# Designing Against a MazG-like Helical Surface: A Worked Tutorial

A tyrosine on the target dominates this site: its broad aromatic ring and polar hydroxyl let one residue both pack and hydrogen-bond. The target is an NTP pyrophosphohydrolase MazG putative catalytic core domain-containing protein from Bacteroidota. The binder is a 92-residue minibinder.

Target sequence: MHYKGYGKHTQEELEQIIDELQNEKTDLEFTYKKEHAMLNELTQLIRDIYYAAKGFENDKELKAEDIARNISKNIEMFSRQYGFRL

Starting binder sequence: MSEEVRRFFERFVEILSNGESDEAYDELAEEFFDVIQDEESFEQFLDALIDYLEGMDPEDKAVFQERLLRFPTILLEVMRRRSRRERRRRSQ

Predicted starting complex, target first:
């Protein structure tokens, strides 16, 4: 047990503990949502690259190069948004 | 999940968890294009990845995610190299 026990606390002390726990929960929920959003965007980048590769099998050289340039821009934007340095 | 995708995923996780060489990452990206052939295979890979991340200790997760964030750049480089190889092959 991390507490000495459930001895009597003042109402103010209990309210402080509840506020701290709620803040921790909110922070964890925010972190979780951010990680999921990042992962979803990362998987979309991987999907875009995969379909670009499939398109290169039968595609004109100019189209392939334009697609690759656009994907590179999106990777850079992703890295800036999430603080990742390329 | 297909056996081929599962084996690839296990190798993917092993390489990222161990922080292997750039050459290993490059080989992994080449294998990605050979193994992940359709949307179902891609979804299976993603589901496995999400489950794996959710099961990690926070310290290990932070390191793994940092390495994972570099994978799209490697995939793009490999995609462009594969395209150049195909064009050179056709020219000869």
């Amino acid at each position: 047990m991390h507490y000495k026990g459930y001895g009597k606390h003042t109402q103010e002390e209990l309210e402080q503990i509840i506020d701290e726990l709620q803040n921790e929960k909110t922070d964890l929920e925010f972190t979780y949502k951010k990680e999921h959003a990042m992962l979803n965007e990362l998987t979309q980048l991987i999907r875009d690259i995969y379909y670009a590769a499939k398109g290169f099998e039968n595609d004109k050289e100019l189209k392939a190069e334009d697609i690759a340039r656009n994907i590179s821009k999106n990777i850079e934007m992703f890295s800036r948004q999430y603080g990742f340095r390329l | 999940m297909s056996e081929e995708v599962r084996r690839f995923f296990e190798r993917f996780v092993e390489i990222l968890s161990n922080g292997e060489s750039d050459e290993a990452y490059d080989e992994l990206a080449e294998e990605f294009f050979d193994v992940i052939q359709d949307e179902e295979s891609f979804e299976q890979f993603l589901d496995a990845l999400i489950d794996y991340l959710e099961g990690m200790d926070p310290e290990d997760k932070a390191v793994f995610q940092e390495r994972l964030l570099r994978f799209p750049t490697i995939l793009l480089e490999v995609m462009r190299r594969r395209s150049r190889r195909e064009r050179r092959r056709r020219s000869q």

That tyrosine is Y50. In the starting design, the binder's F32 and F33 lie against it, and the backbone of the binder loop at I36, Q37 and D38 hydrogen-bonds to it. Binder helix 3 runs past the target's L39, T43 and Y51, while helix 4 covers a greasy strip from M38 to I75 and reaches F56.

Both the structures and the verdicts here are computed, not measured in a laboratory. Each variant is compared with the baseline, meaning the best design so far.

## Along binder helix 4

Problem: Two mutations arrive together on helix 4: L to E at position 76 and R to H at position 90. L76 nestles among the target's A68, I71, S72 and I75; the R90 side chain hydrogen-bonds to the backbone of E57. Does the pair raise predicted binding?

Solution: It doesn't; predicted binding drops sharply, and the baseline stays. The model gives no trustworthy placement, so new contacts can't be read. A charged side chain probably suits the greasy pocket around L76 badly, though the pair leaves the blame unassigned.

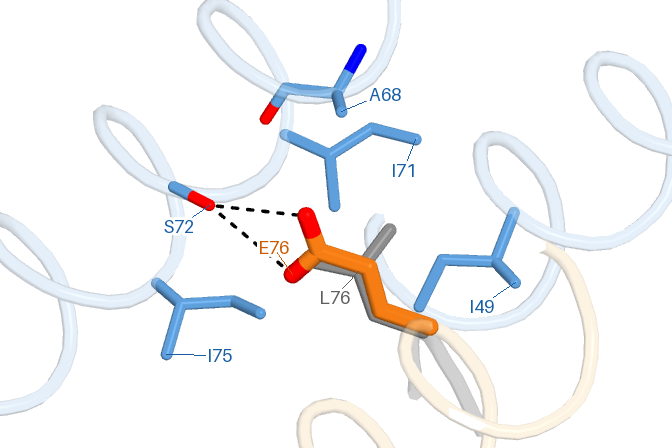
L to E at position 76, with the old side chain gray, the new one orange and the target's I49, A68, I71, S72 and I75 blue. The close-ups each come from a single predicted structure, whose polar contacts are dashed; the text follows the consensus of the predictions, so the two can differ.

Problem: Now F to V at position 32 on helix 2 joins L to A at position 76. F32 rests on the target's I46 and Y50, and L76 fills the same pocket as before. Is this variant a weaker or stronger partner for the target?

Solution: Weaker, the prediction says, and the baseline is kept. The pose is again too uncertain to interpret. Both new side chains are smaller, so lost greasy contact is a plausible cause, but the two mutations can't be separated.

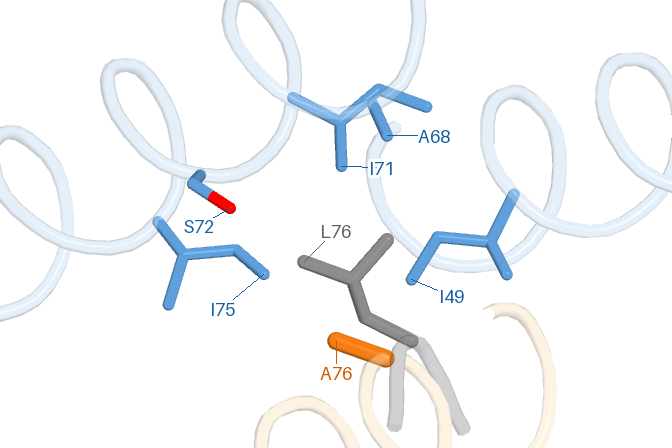
L to A at position 76, the variant laid onto the earlier design's pose, with the target's I49, A68, I71, S72 and I75.

Problem: Take a single mutation, Q to L at position 65. Q65 sits on helix 4 near the target's E35 and M38, with only slight contact to either. Does the change make the binder stick better to the target, as predicted?

Solution: No, it makes predicted binding much worse, so the baseline doesn't move. With no reliable pose for L65, the contacts don't explain the result.

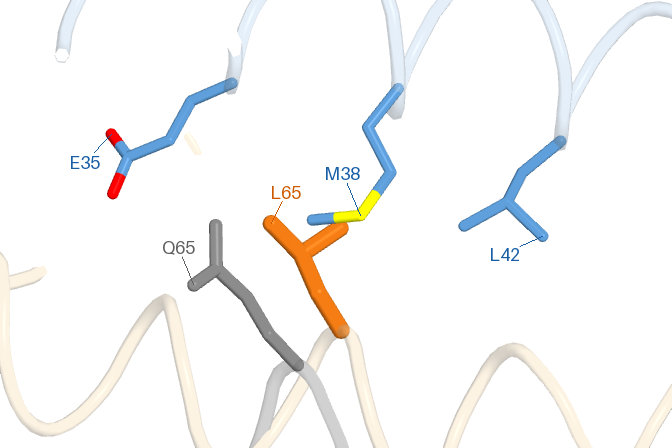
Q to L at position 65, with the target's E35, M38 and L42.

Problem: E to Y at position 39 comes with M to Q at position 79. E39, at the start of helix 3, hydrogen-bonds to the target's Y51 and lies against it. M79, on helix 4, touches I49, A53 and F56. How does the variant look for predicted binding?

Solution: Poor; predicted binding deteriorates badly, and the baseline remains. The new contacts are unresolved. Putting polar Q among largely greasy neighbors may hurt, but losing E39 could matter just as much.

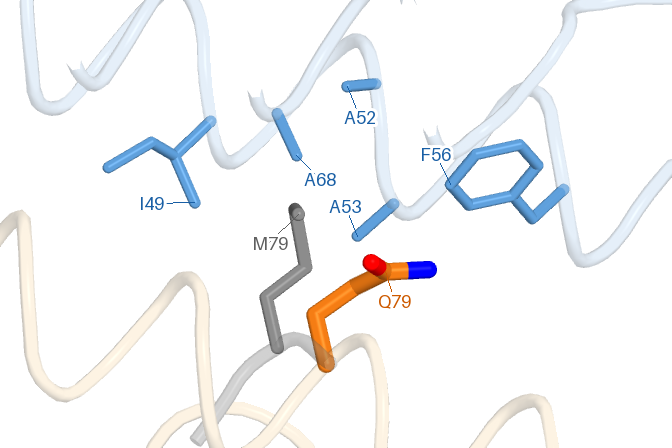
M to Q at position 79, with the target's I49, A52, A53, F56 and A68.

Problem: R to L at position 90 removes a charged side chain near the end of helix 4, one that hydrogen-bonds to the backbone of the target's E57. Does this raise predicted binding?

Solution: It doesn't; it lowers it, and the baseline stands. L90 rests against K60 instead, and L76 loses its contact with I75. Leucine's side chain can't hydrogen-bond, so the lost link to the target backbone is a likely reason.

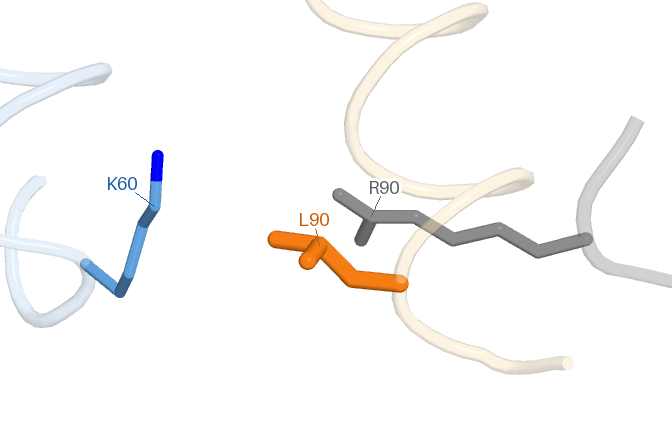
R to L at position 90, the old binder laid onto the new pose, with the target's K60.

## The helix 4 tail, near F56

Problem: Next is R to E at position 87, one helical turn before the end of the tail's R90 contact. R87 makes no steady contact with the target. Is the variant a weaker or stronger partner?

Solution: Stronger, by prediction, and E87 is carried forward into a new baseline. Its side chain lies against F56 and hydrogen-bonds to the backbone of A64. Nearby, E86 and R90 now touch F56 too, and R90 hydrogen-bonds to that residue's backbone, while M79 gives up F56. A likely reason is that E87 gives an idle position a polar partner.

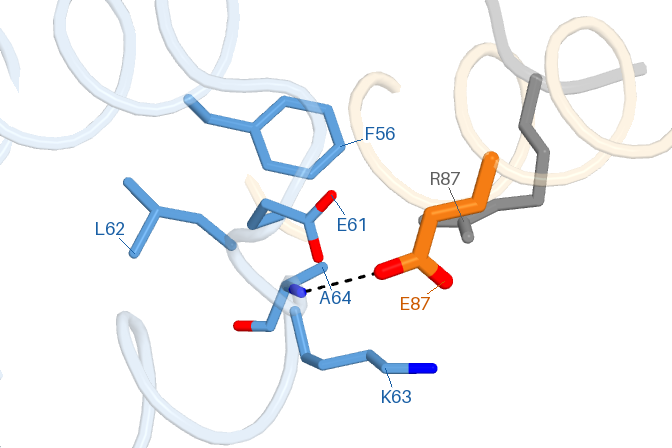
R to E at position 87, with the target's F56, E61, L62, K63 and A64.

Problem: Beside it, E to K at position 86 reverses a charge. E86 lies against the target's F56. Does the mutation make the binder stick better, as modelled?

Solution: No, it makes predicted binding worse; the baseline is unchanged. K86 only grazes E57. E87 loses its hydrogen bond to A64's backbone, and R90 loses both its hydrogen bond and its packing at F56. The likely cost is this loss of neighboring contacts, which the nearby opposite charge of E57 doesn't repay.

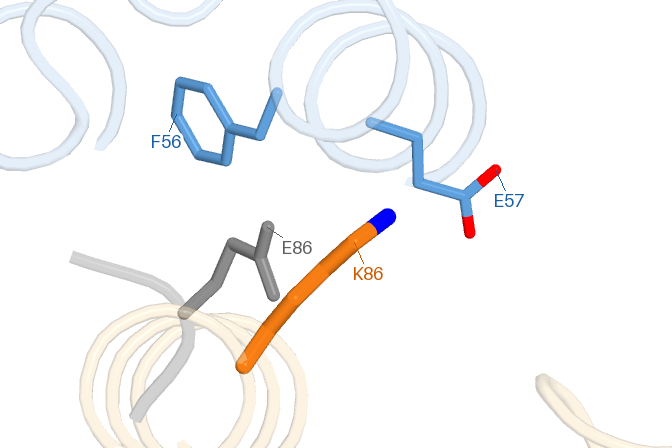
E to K at position 86, with the target's F56 and E57.

Problem: F to D at position 71 is paired with E to D at position 87. F71 makes slight contact with the target's I46; E87 covers F56 and hydrogen-bonds to the backbone of A64. How does the variant look for predicted binding?

Solution: Poor; predicted binding falls far, and the baseline holds. No dependable pose shows where either aspartate goes. D87 keeps the charge on a shorter side chain, which may not reach as well, but D71 also swaps a greasy ring for a charge, so neither can be singled out.

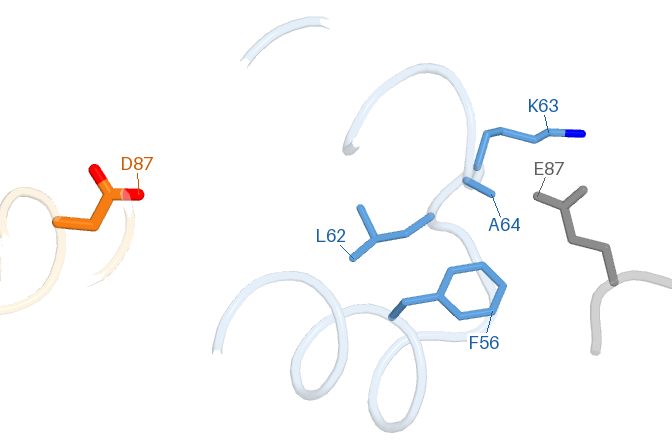
E to D at position 87, the variant laid onto the earlier design's pose, with the target's F56, L62, K63 and A64.

## Around Y50 and Y51, and the tail again

Problem: E to R at position 39 flips the charge at the start of helix 3. E39 hydrogen-bonds to the target's Y51 and lies against its ring. Does this raise predicted binding?

Solution: It doesn't; predicted binding falls sharply, and E39 stays in the baseline. R39 still covers Y51 but no longer hydrogen-bonds to it. Contacts shift elsewhere: F32 and the backbone of I36 gain Y50, while Q37's backbone loses K54 and E87 loses A64. The missing hydrogen bond to Y51 is one plausible reason.

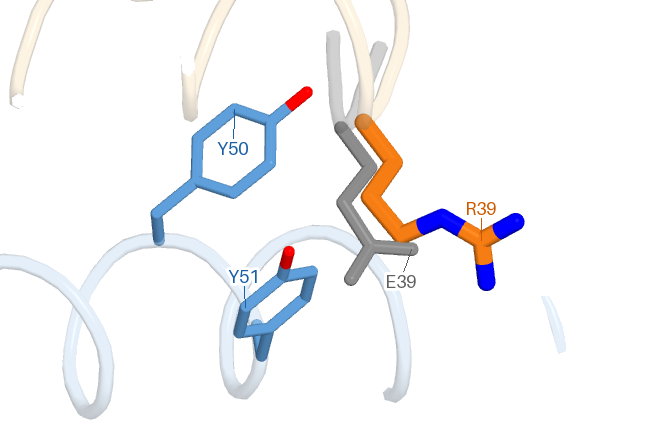
E to R at position 39, with the target's Y50 and Y51.

Problem: F to V at position 33 trims an aromatic ring on helix 2 that sits against the target's A53. Is the variant a weaker or stronger partner?

Solution: Much weaker, it is predicted, and the baseline stays put. V33 has no clear pose. Valine is smaller and not aromatic, so it probably fills less of the space beside A53.

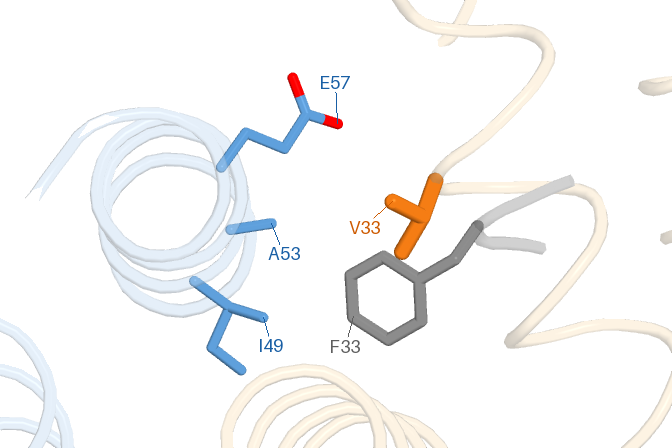
F to V at position 33, with the target's I49, A53 and E57.

Problem: At the tail, R to P at position 90 replaces a side chain that hydrogen-bonds to the backbone of the target's F56 and lies against F56 and K60. Does the mutation improve predicted binding?

Solution: No, predicted binding gets worse, and R90 is retained. P90 has no steady contact with the target. E86 and E87 also let go of F56, though M79 picks it up. As with leucine here, the side chain can no longer hydrogen-bond, which probably contributes.

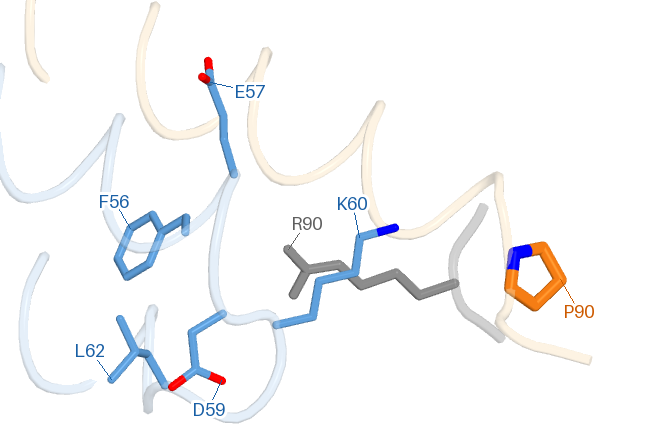
R to P at position 90, with the target's F56, E57, D59, K60 and L62.

Problem: F to W at position 33 goes the other way in size, enlarging the ring that sits against A53. How does it look for predicted binding?

Solution: Poor; predicted binding is far lower, and the baseline keeps F33. W33 actually touches more of the target: I49, Y50 and A53. But Q37's backbone loses K54, Q65 loses M38 and P72 loses L42. The bulkier ring may displace its surroundings, so more local contact doesn't mean a better interface.

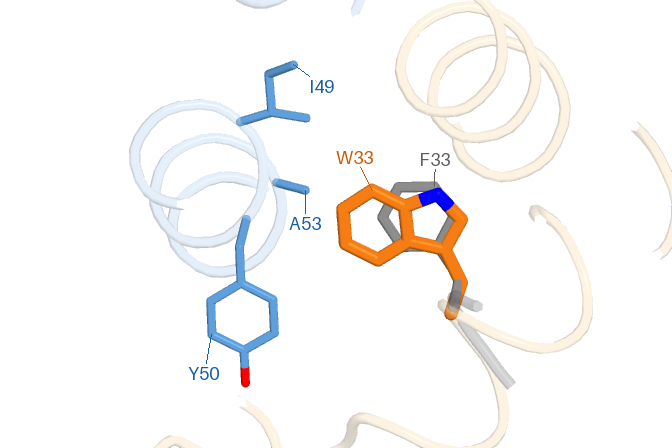
F to W at position 33, with the target's I49, Y50 and A53.

Problem: In the loop, I to V at position 36 is combined with Q to K at position 37. I36 lies against the target's Y50, and the backbone of Q37 hydrogen-bonds to K54. Does the pair raise predicted binding?

Solution: It doesn't; it lowers it, and the baseline remains. The backbones of V36 and K37 both hydrogen-bond to Y50, and the link to K54 is gone. Bringing a positive lysine near K54 may be unfavorable, but the pair doesn't show which mutation does the harm.

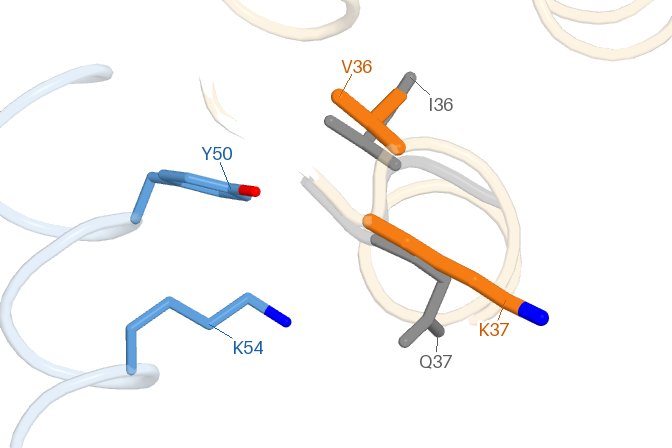
Q to K at position 37 and I to V at position 36, with the target's Y50 and K54.

## Helix 4 against M38, L42 and I75

Problem: Q to L at position 65 returns on the present baseline, alongside E to R at position 27 on helix 2. Q65 now sits against the target's M38; E27 has no steady contact. Is the variant a weaker or stronger partner?

Solution: Apparently neither: predicted binding is about the same, and the baseline is kept. L65 sits against E35 rather than M38, and R27 still finds no steady contact. F32 gains I46, K61 gains E35 and L69 gains L42, yet these additions bring no clear benefit, and the contacts don't say why.

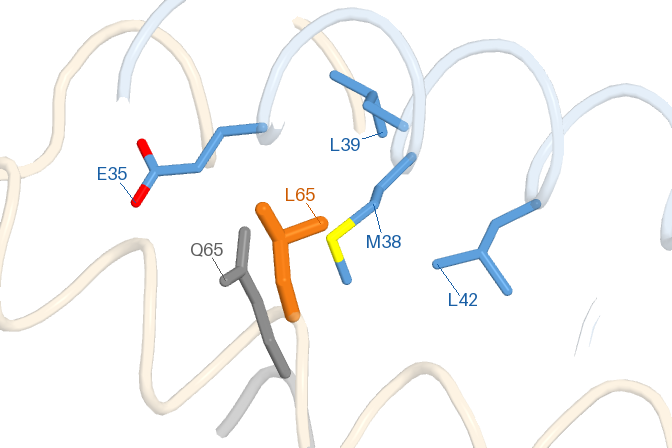
Q to L at position 65, with the target's E35, M38, L39 and L42.

Problem: P to V at position 72 alters the middle of helix 4. P72 touches the target's L42, L45 and I75. Does the change make the binder stick better, as predicted?

Solution: Yes, it improves predicted binding by a wide margin, and V72 enters the new baseline. V72 touches L45, I46 and I75, while F33 gains I49, I50 gains T43 and Q65 gains L42. Valine stays greasy and, unlike proline, has the backbone N-H that helices use for hydrogen bonding, which probably suits this position.

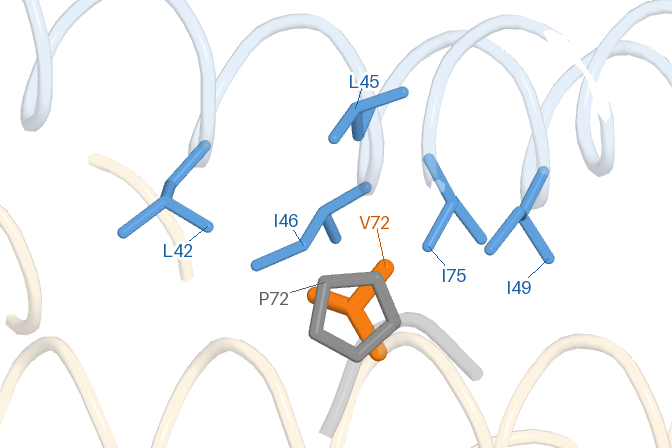
P to V at position 72, with the target's L42, L45, I46, I49 and I75.

Problem: I to T at position 36 joins Q to L at position 65. I36 lies against the target's Y50; Q65 touches M38 and L42. How does the variant look for predicted binding?

Solution: Promising: predicted binding improves, and both mutations pass into the new baseline. T36's backbone hydrogen-bonds to Y50, and L65 meets E35, M38 and L39. E43 gains a hydrogen bond to Y51, although F33 loses I49 and A53. Greasy L65 beside M38 and L39 is a plausible help, but T36 may share the credit.

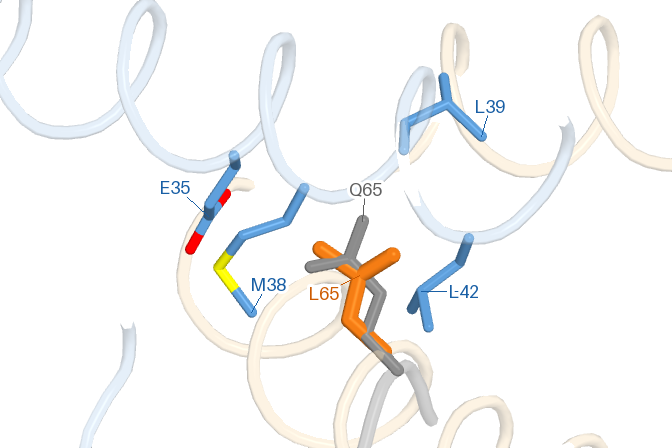
Q to L at position 65, with the target's E35, M38, L39 and L42.

Problem: L to I at position 49 on helix 3 comes with A to E at position 62 on helix 4. L49 has slight contact with the target's T43 and I46, and A62 lies close to E35. Does the pair raise predicted binding?

Solution: It doesn't; predicted binding is flat, and the baseline stays. I49 still makes only light contact, now with L39 and I46. E62 places a negative charge near E35, a likely drawback, while R80 gains a salt bridge to the target's E65. E43 loses Y51 and I50 loses T43, so gains and losses may roughly cancel.

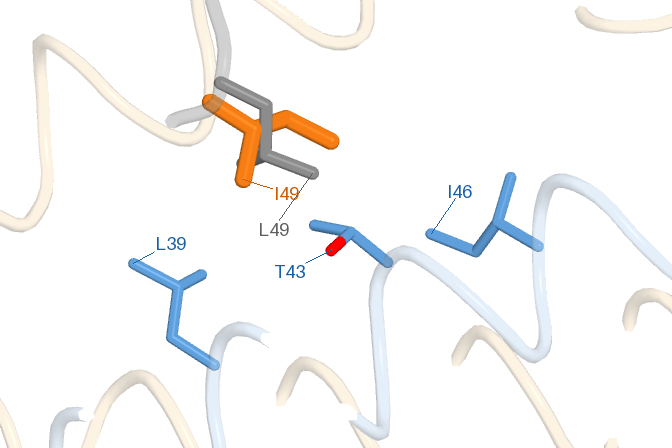
L to I at position 49, with the target's L39, T43 and I46.

## The design that results

The best design carries I36T, Q65L, P72V and R87E, and its predicted binding is far better than the start's.

Final binder sequence: MSEEVRRFFERFVEILSNGESDEAYDELAEEFFDVTQDEESFEQFLDALIDYLEGMDPEDKAVFLERLLRFVTILLEVMRRRSRREERRRSQ

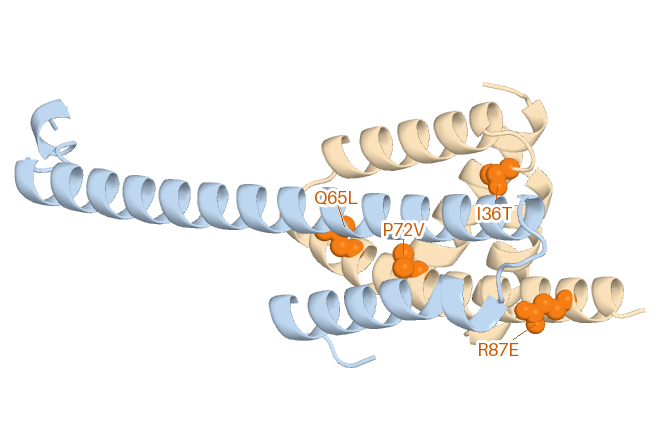
The whole final complex, with the target pale blue, the binder pale orange and the side chains that differ from the start shown as orange spheres.

## What this target wants from a binder

The predictions favor a helix 4 with a continuous greasy face. L65, L68, L69, V72, L75, L76 and M79 cover the target's strip from M38 through I75. Position 72 gives the clearest lesson: valine is strongly preferred to proline. Leucine at 65 is less certain, since it fares very differently as its surroundings change. Keeping charge and polarity away from 76 and 79 looks prudent, though those mutations were tested only in pairs.

Near the target's F56, the tail favors polar side chains that can reach the backbone. E87 is better than arginine, and E86 is better than lysine. R90 is better than leucine or proline, neither of which can replace its side-chain hydrogen bond.

Around Y50 and Y51, the predictions favor loop backbone hydrogen bonds from T36 and D38, with Q37's backbone meeting K54. Glutamate at 39 is preferred to arginine, although in the final model it is E43 that hydrogen-bonds to Y51. Phenylalanine at 33 is preferred to both smaller valine and larger tryptophan; those tests predate the final design, where F33 has no listed contact, so its role there is less clear.

Overall, the predictions favor matching greasy to greasy along the strip, saving charge for the edges where it finds a partner, and judging a mutation by what its neighbors keep as well as by what it touches itself.